# Fitting an antibody to a bacterial HEPN domain-containing protein

An arginine at the end of a helix stands out on this bacterial HEPN domain-containing protein. All three heavy-chain loops of the starting antibody Fv reach it. Around it lie a patch of leucines and glycines and several acidic side chains.

Target: MNRGLDWLGQARRDLAHAEHAARGGHFEWAAFAAHQAAEKAVKGLLLGLGGEGWGQSVLRLLEGLQERLDVPPALLDAARRLDRHHILARYPNGCPAGLPSEYCTERDAVEAIADARAIVEFCERAFPRP

Starting antibody: VH: QVQLVQSGAEVKKPGSSVKVSCKASGGILKYLIIIWVRQAPGQGLEWMGRISPNKGTTNYAQKFQGRVTITADKSTTTAYMELSSLRSEDTAVYYCARDKFVVFLYYLLDWGQGTLVTVSS VL: DIQMTQSPSTLSASVGDRVTITCRASQSIDYGLAWYQQKPGKAPKLLIYKASSLQSGVPSRFSGSGSGTEFTLTISSLQPDDFATYYCQQGLSPPYTFGQGTKLEIK

Predicted starting complex, target first:
């Protein structure tokens, strides 16, 4: 079984989940799912290249790829933004006055989804072919 | 499995240079990191430097900075290590290896057979 | 440079013994440690990476543990094929230094 392709498939499902959550007004969950999509996509690419990554930081995973691939600077910026959403969604008391939904707007969700889509698409294009 | 085949043993005089080749085959070659390590007789392993063949970027141990040059030719899938101003203490087996691809961690997975370089007058 | 110190330098053991080799880093390398086996006249072979991950094709009698500055390689039941020299290596920060080696000899 090709684990890299399984991770890319899971990334696409998470991206679809993010889009669905955003349409339902669940912006914090949309941002969280977007982060998960990007993380899984980069891990899928790493596995496809015969490597592996660890941790949950999309930025760190992409930085690890830079030595071997041309990773556009815009994707590093996208990953940086996505990593912020992961922290907020996981630790509501990083905002001790309220729930994550109080700090995530529709704009935040739309941006997170666009950032994740760009990263997923990059990983799919860079994924090795037979 | 990546296979790495190195050039043959060499005998060199002090003050000269040596260039050892490392031809890679198998696997996904453009994404390899090639690492050079040496081992003096009866001694341990010493990391010298590395190259990303696709990017052309290198990193050298400070001890070898200024004497070592690592290059790669993607068209022939061959990496090279050149060590200049040779001294008797440079007598060693020189290995190339490719990395175990773990993000931010550099381990040596597939190794060449080694190239003995003897520096004597 | 991060210095890697192995102990013991030489270890004598018999087939079937459980042996442990330790490696200390001069500063924290988190889980950035690998173990290699080298037999005379041959290139080293990767056994363990990320402190405890077993490389494909390596027998399960080999295991690694530790983090930070203290690490161990354990062979649970020594086999004739295991008499060799073992090296630790930190892969976190260049230069990616090796320990001085531990020679495992037949008693």
């Amino acid at each position: 079984m090709n684990r890299g392709l399984d991770w890319l498939g899971q990334a696409r499902r998470d991206l679809a989940h993010a889009e669905h959550a955003a349409r339902g007004g669940h912006f914090e969950w949309a941002a969280f799912a977007a982060h998960q999509a990007a993380e899984k996509a980069v891990k899928g690419l790493l596995l496809g290249l015969g490597g592996e990554g660890w941790g949950q930081s999309v930025l760190r995973l992409l930085e690890g790829l830079q030595e071997r691939l041309d990773v556009p600077p815009a994707l590093l910026d996208a990953a940086r933004r996505l990593d912020r959403h992961h922290i907020l969604a996981r630790y509501p008391n990083g905002c001790p006055a309220g729930l994550p939904s109080e700090y995530c707007t529709e704009r935040d969700a739309v941006e997170a989804i666009a950032d994740a889509r760009a990263i997923v698409e990059f990983c799919e294009r860079a994924f090795p072919r037979p | 499995q990546v296979q790495l085949v190195q050039s043959g043993a060499e005998v060199k005089k002090p003050g000269s240079s040596v260039k050892v080749s490392c031809k890679a085959s198998g696997g996904i070659l453009k994404y390899l990191i090639i690492i050079w390590v040496r081992q003096a007789p009866g001694q341990g392993l010493e990391w010298m430097g590395r190259i990303s063949p696709n990017k052309g970027t290198t990193n050298y141990a400070q001890k070898f900075q200024g004497r070592v040059t690592i290059t790669a030719d993607k068209s022939t899938t061959t990496a090279y290590m050149e060590l200049s101003s040779l001294r008797s203490e440079d007598t060693a087996v020189y290995y190339c290896a490719r990395d175990k691809f773990v993000v931010f961690l550099y381990y040596l997975l597939d190794w060449g057979q080694g190239t003995l370089v003897t520096v004597s007058s | 440079d991060i210095q890697m110190t192995q102990s013991p330098s030489t270890l004598s053991a018999s087939v079937g013994d459980r042996v442990t080799i330790t490696c200390r880093a001069s500063q924290s390398i988190d889980y950035g440690l690998a173990w290699y086996q080298q037999k005379p006249g041959k290139a080293p072979k990767l056994l363990i990476y990320k402190a405890s991950s077993l490389q494909s094709g390596v027998p399960s009698r080999f295991s690694g543990s530790g983090s930070g500055t203290e690490f161990t390689l354990t062979i649970s039941s020594l086999q004739p094929d295991d008499f060799a020299t073992y090296y630790c290596q930190q892969g976190l920060s260049p230069p990616y230094t090796f320990g001085q080696g531990t020679k495992l000899e037949i008693k």

All structures and changes in binding here come from computation, not experiment. Numbering is sequential along each chain. Antibody residues are marked heavy or light, and unmarked residues belong to the target.

## The leucine patch and the helix end

The first mutant is heavy F101Y + V102Y + F104Q. Heavy Phe101 lies against Leu46, Leu49 and Arg68, heavy Val102 against Glu52, and heavy Phe104 across Arg60, Glu63 and Gly64. This variant should bind less tightly than the parent sequence, meaning the best design so far. Heavy Tyr101 loses Leu49 and a backbone hydrogen bond to Glu52, heavy Tyr102 shifts to Trp54, and heavy Gln104 only grazes the helix. The loop probably sits less snugly.

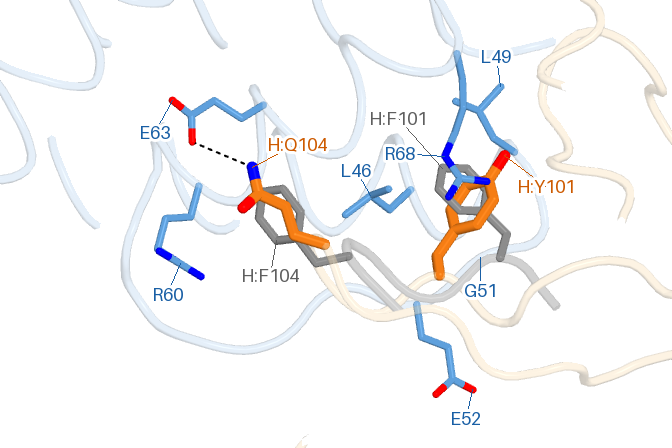
Heavy F101Y + F104Q near Leu46, Glu52 and Arg60, with old side chains gray, new ones orange and target residues blue. These views use one predicted model apiece and draw its polar contacts as dashes; the text follows the consensus of the predictions, so the two can differ.

Heavy Y31Q + K55N replaces a tyrosine touching Leu49 and Leu69 and a lysine paired with Asp70. The pair is predicted to leave binding about unchanged. Those contacts go, but heavy Gln31 keeps a backbone hydrogen bond to Arg68. Rearranged bonds from heavy Ser52 and heavy Asn54 may compensate. The parent sequence stays.

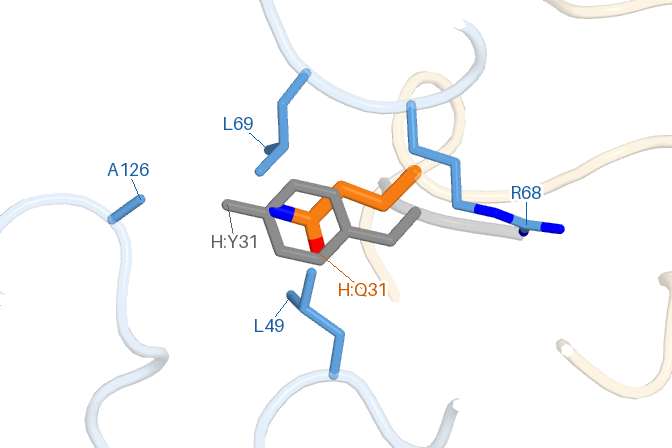
Heavy Y31Q beside Leu49, Arg68 and Leu69.

Heavy Y31E + I33W with light Y49H changes that tyrosine, an isoleucine against Arg68, and a tyrosine bonded to Glu52. Against the target, this form is expected to perform far worse than the parent sequence. No reliable bound structure emerges, so contacts cannot explain why.

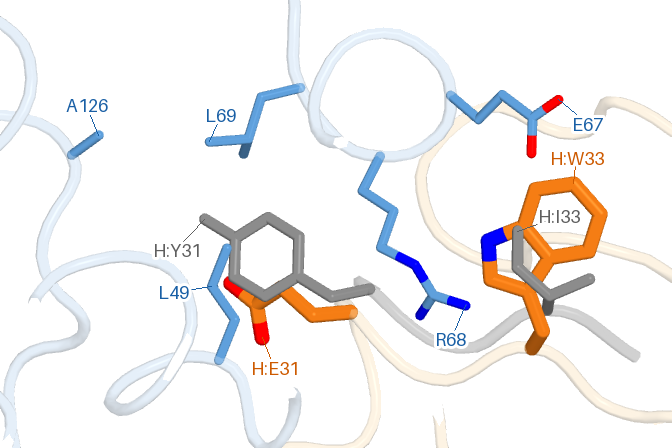
Heavy Y31E + I33W near Leu49, Glu67 and Arg68.

## The helix face from Arg60 to Arg68

Heavy Y106R with light Y31D + S93K replaces a tyrosine hydrogen-bonded to Glu67 and two residues without lasting target contacts. This binder should bind more avidly than the parent sequence, and all three substitutions carry forward. Heavy Arg106 takes over the Glu67 salt bridge from heavy Arg50, despite the nearby positive charge of Arg68. That pairing may help, although the light substitutions, still off the target, could act indirectly.

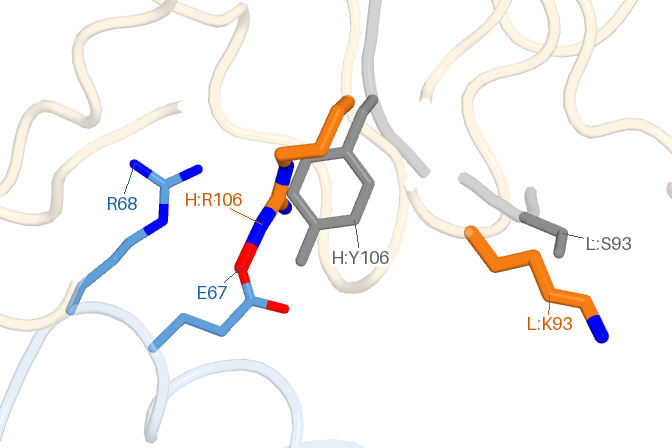
Heavy Y106R and light S93K, shown with Glu67 and Arg68.

Heavy S52P + F101K alters a serine bonded to the Glu67 backbone and the ring on the leucine patch. The variant should bind far less tightly than the parent sequence. Its placement is too uncertain to read contacts, but proline lacks serine's hydroxyl, and a charged lysine plausibly fits poorly among leucines.

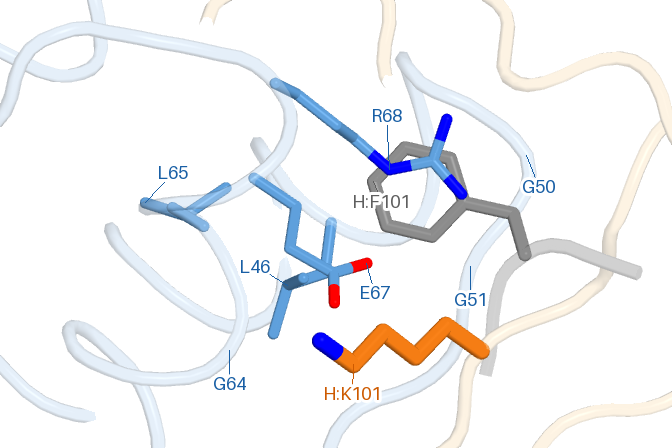
Heavy F101K with Leu46, Leu65 and Arg68.

In heavy L32I + F104H, the old leucine brushes Arg68 and the old phenylalanine covers Arg60, Glu63 and Gly64. The pair strengthens predicted binding and joins the parent sequence. Heavy Ile32 remains peripheral, while heavy His104 keeps the packing and adds a hydrogen bond to the Arg60 backbone. A flat ring with polar nitrogens likely suits this surface, though neither substitution is tested alone.

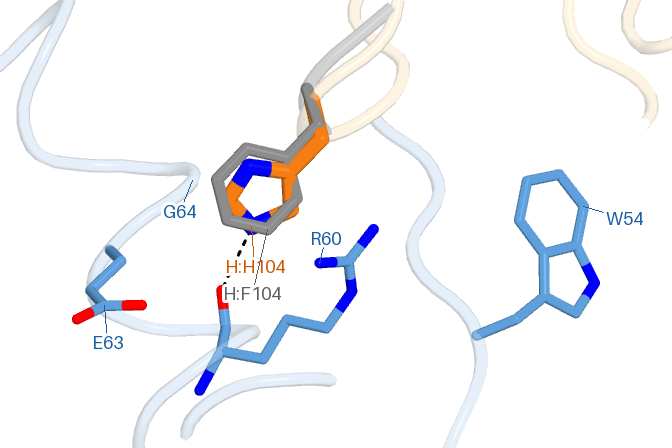
Heavy F104H beside Arg60, Glu63 and Gly64.

Heavy V102I + H104G changes that histidine and a valine now resting on Trp54. This form is computed to perform worse than the parent sequence. Heavy Ile102 merely skims Glu52, and heavy Gly104 has no hold on the helix. Lost packing and glycine's flexibility may outweigh salt bridges regained elsewhere.

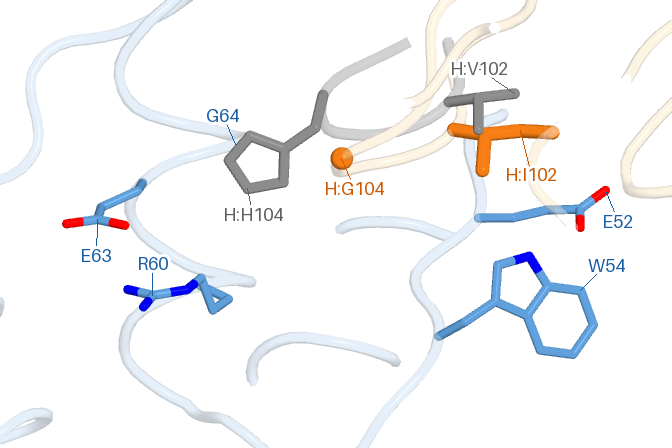
Heavy V102I + H104G near Glu52, Trp54 and Arg60.

Heavy I28V + I33T + D99N replaces isoleucines touching Pro128 and Arg68, respectively, and the aspartate that forms a salt bridge with Arg68. This binder should bind far less avidly than the parent sequence. Heavy Thr33 bonds to Glu67 instead, and the other two disengage. Leaving Arg68 without its countercharge and part of its packing is the likely cost.

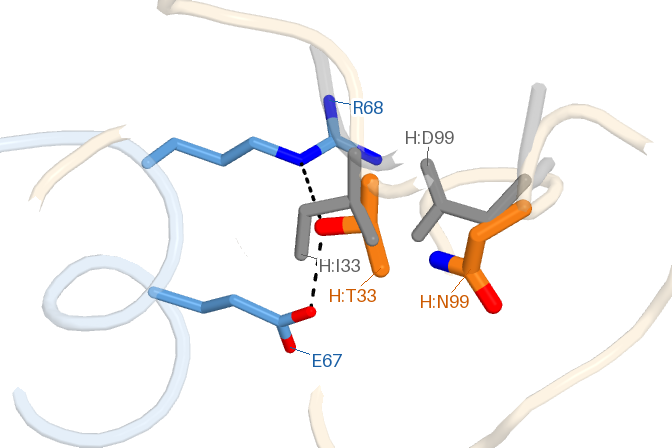
Heavy I33T + D99N beside Glu67 and Arg68.

## Around Leu46 and Gly64

Next comes heavy S52Y + K55V + V103M. The serine bonds to the Glu67 backbone, the lysine runs along the helix end, and the valine meets Leu46 and Gly64. The variant should bind less tightly than the parent sequence. Heavy Tyr52 moves to Arg68, heavy Val55 loses contact, and heavy Met103 reaches toward Trp54, Arg60 and Leu61. Heavy His104 also loses its hydrogen bond, suggesting that the longer methionine displaces the loop.

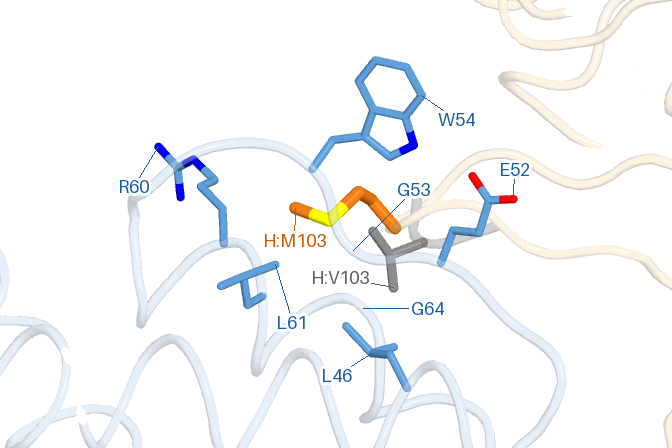
Heavy V103M among Leu46, Trp54, Leu61 and Gly64.

Heavy F101H + H104Y with light Y49M exchanges the rings that meet the leucine patch, Arg60 and Glu52. The combination weakens modelled binding. Heavy His101 gains hydrogen bonds to Gly64 and Arg68 but loses Leu49, heavy Tyr104 retains only packing against Arg60, and light Met49 hardly reaches Glu52. The new polar contacts apparently cannot repay these losses.

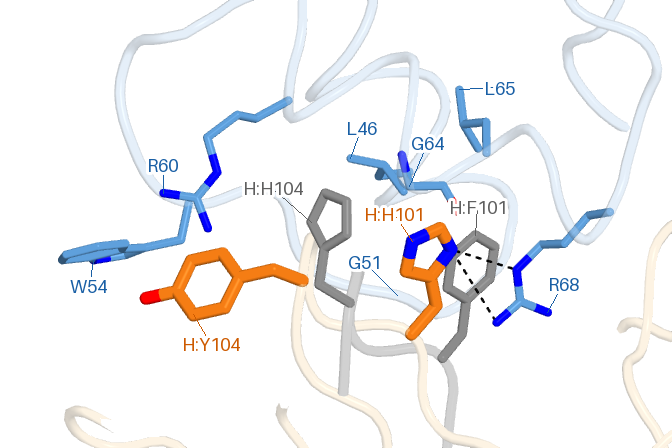
Heavy F101H + H104Y near Leu46, Arg60, Gly64 and Arg68.

## The polar rim: Glu52, Glu67 and Asp70

Heavy I28N + N54I + R106H changes residues that touch Pro128, bond to the Arg68 backbone and pair with Glu67, respectively. This form is predicted to perform on a par with the parent sequence, which stays. Heavy Asn28 leaves the target, and the other two make only glancing contact. A restored salt bridge between heavy Lys55 and Asp70 may offset this.

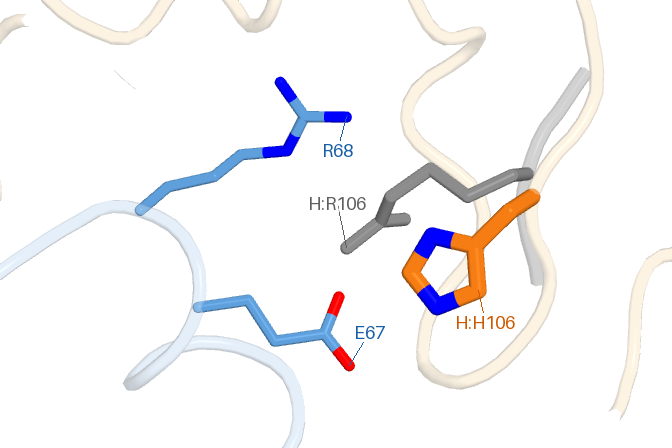
Heavy R106H beside Glu67 and Arg68.

Heavy Y31F + K100R replaces the tyrosine against Leu49, Arg68 and Leu69 and a lysine paired with Glu52. This binder should bind about as avidly as the parent sequence, and it is not carried forward. Both new residues reproduce the old contacts, suggesting that the hydroxyl is dispensable and either positive side chain serves Glu52.

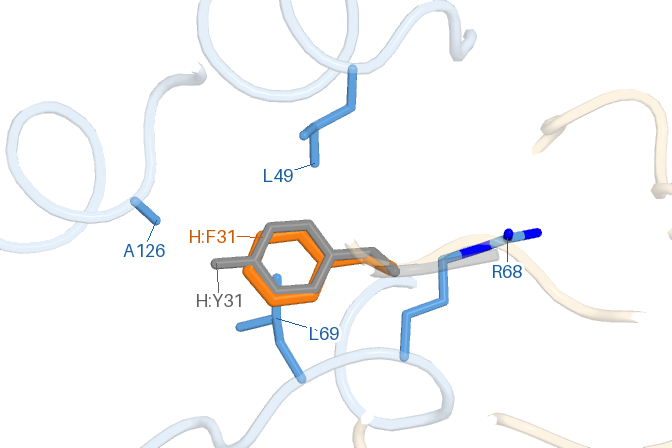
Heavy Y31F with Leu49, Arg68 and Leu69.

Heavy S52G + K55Q with light Y49F alters hydrogen-bond partners of the Glu67 backbone, the Gln66 backbone and Glu52. The variant should bind less tightly than the parent sequence. All three bonds disappear: heavy Gly52 loses touch, heavy Gln55 just brushes Asp70, and light Phe49 offers only packing. Their combined loss probably explains the decline.

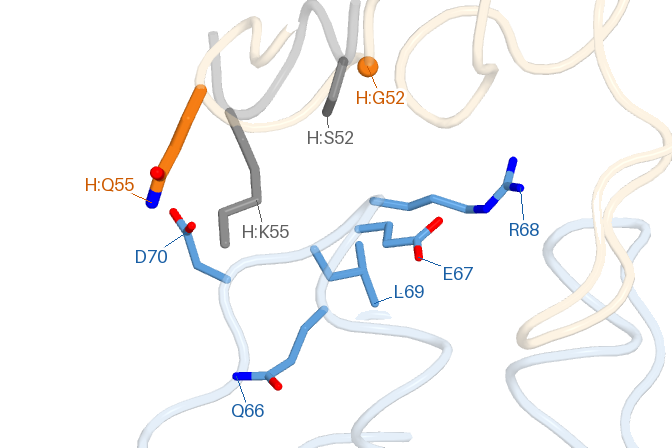
Heavy S52G + K55Q near Gln66, Glu67 and Asp70.

In heavy I32L + N54Q with light Y49P, the old isoleucine grazes Arg68, the asparagine bonds to that arginine's backbone, and the tyrosine holds Glu52. These substitutions greatly weaken predicted binding. Heavy Leu32 stays peripheral, heavy Gln54 touches Arg68 without the bond, and light Pro49 abandons Glu52. Proline may also distort the framework supporting the loops.

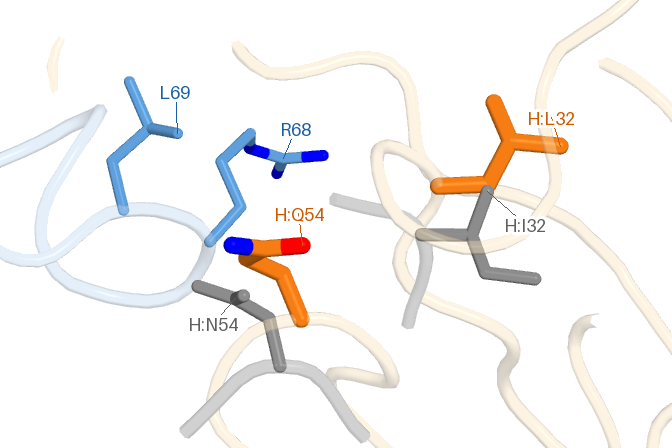
Heavy I32L + N54Q beside Arg68 and Leu69.

Heavy I28N + R106H with light L92T revisits the Pro128 contact and the Glu67 salt bridge, and changes a leucine with no stable contact. This form is expected to perform better than the parent sequence and replaces it. Heavy His106 hydrogen-bonds to Glu67, heavy Arg50 and heavy Lys55 regain their salt bridges, and heavy Asp99 adds a backbone bond to Arg68. Neither heavy Asn28 nor light Thr92 engages the target.

Removing a positive charge near Arg68 may help, yet the same heavy pair gives no predicted gain alongside heavy N54I. Keeping heavy Asn54, or an indirect effect of light Thr92, could make the difference.

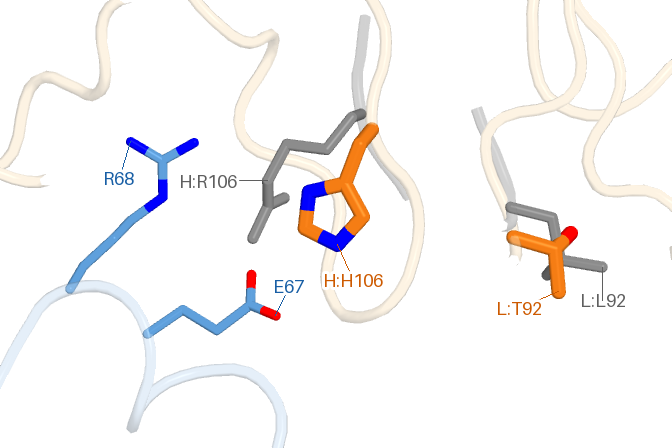
Heavy R106H and light L92T, shown with Glu67 and Arg68.

## The whole interface

The best design carries heavy I28N + L32I + F104H + Y106H and light Y31D + L92T + S93K. It is predicted to bind far better than the start, with moderate confidence in the modelled interface.

Final antibody: VH: QVQLVQSGAEVKKPGSSVKVSCKASGGNLKYIIIIWVRQAPGQGLEWMGRISPNKGTTNYAQKFQGRVTITADKSTTTAYMELSSLRSEDTAVYYCARDKFVVHLHYLLDWGQGTLVTVSS VL: DIQMTQSPSTLSASVGDRVTITCRASQSIDDGLAWYQQKPGKAPKLLIYKASSLQSGVPSRFSGSGSGTEFTLTISSLQPDDFATYYCQQGTKPPYTFGQGTKLEIK

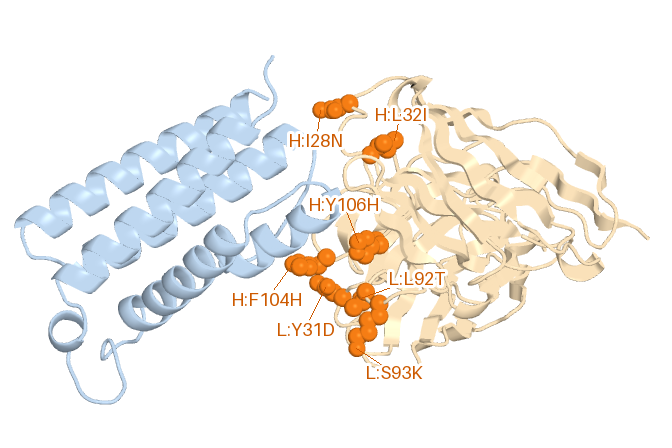
The final complex, with the target pale blue, the antibody pale orange and side chains that differ from the start as orange spheres.

Because every mutant combines substitutions, preferences at single positions are inferences. The predictions favor surrounding Arg68 with a negative charge at heavy 99, hydrophobic packing at heavy 33 and an asparagine at heavy 54 to bond to its backbone. They favor phenylalanine at heavy 101 and compact valine at heavy 103, which cover Leu46 while pairing with the Glu52 backbone. Histidines at heavy 104 and 106 supply hydrogen bonds along the helix.

At the rim, the favored design keeps hydroxyls at heavy 52 and light 49, with positive charges at heavy 50, 55 and 100 facing the acidic residues. Heavy 31 tolerates phenylalanine or glutamine. The predictions argue against neutralizing heavy Asp99, putting polar or charged groups at heavy 101, removing the ring at heavy 104, or introducing proline at heavy 52 or light 49.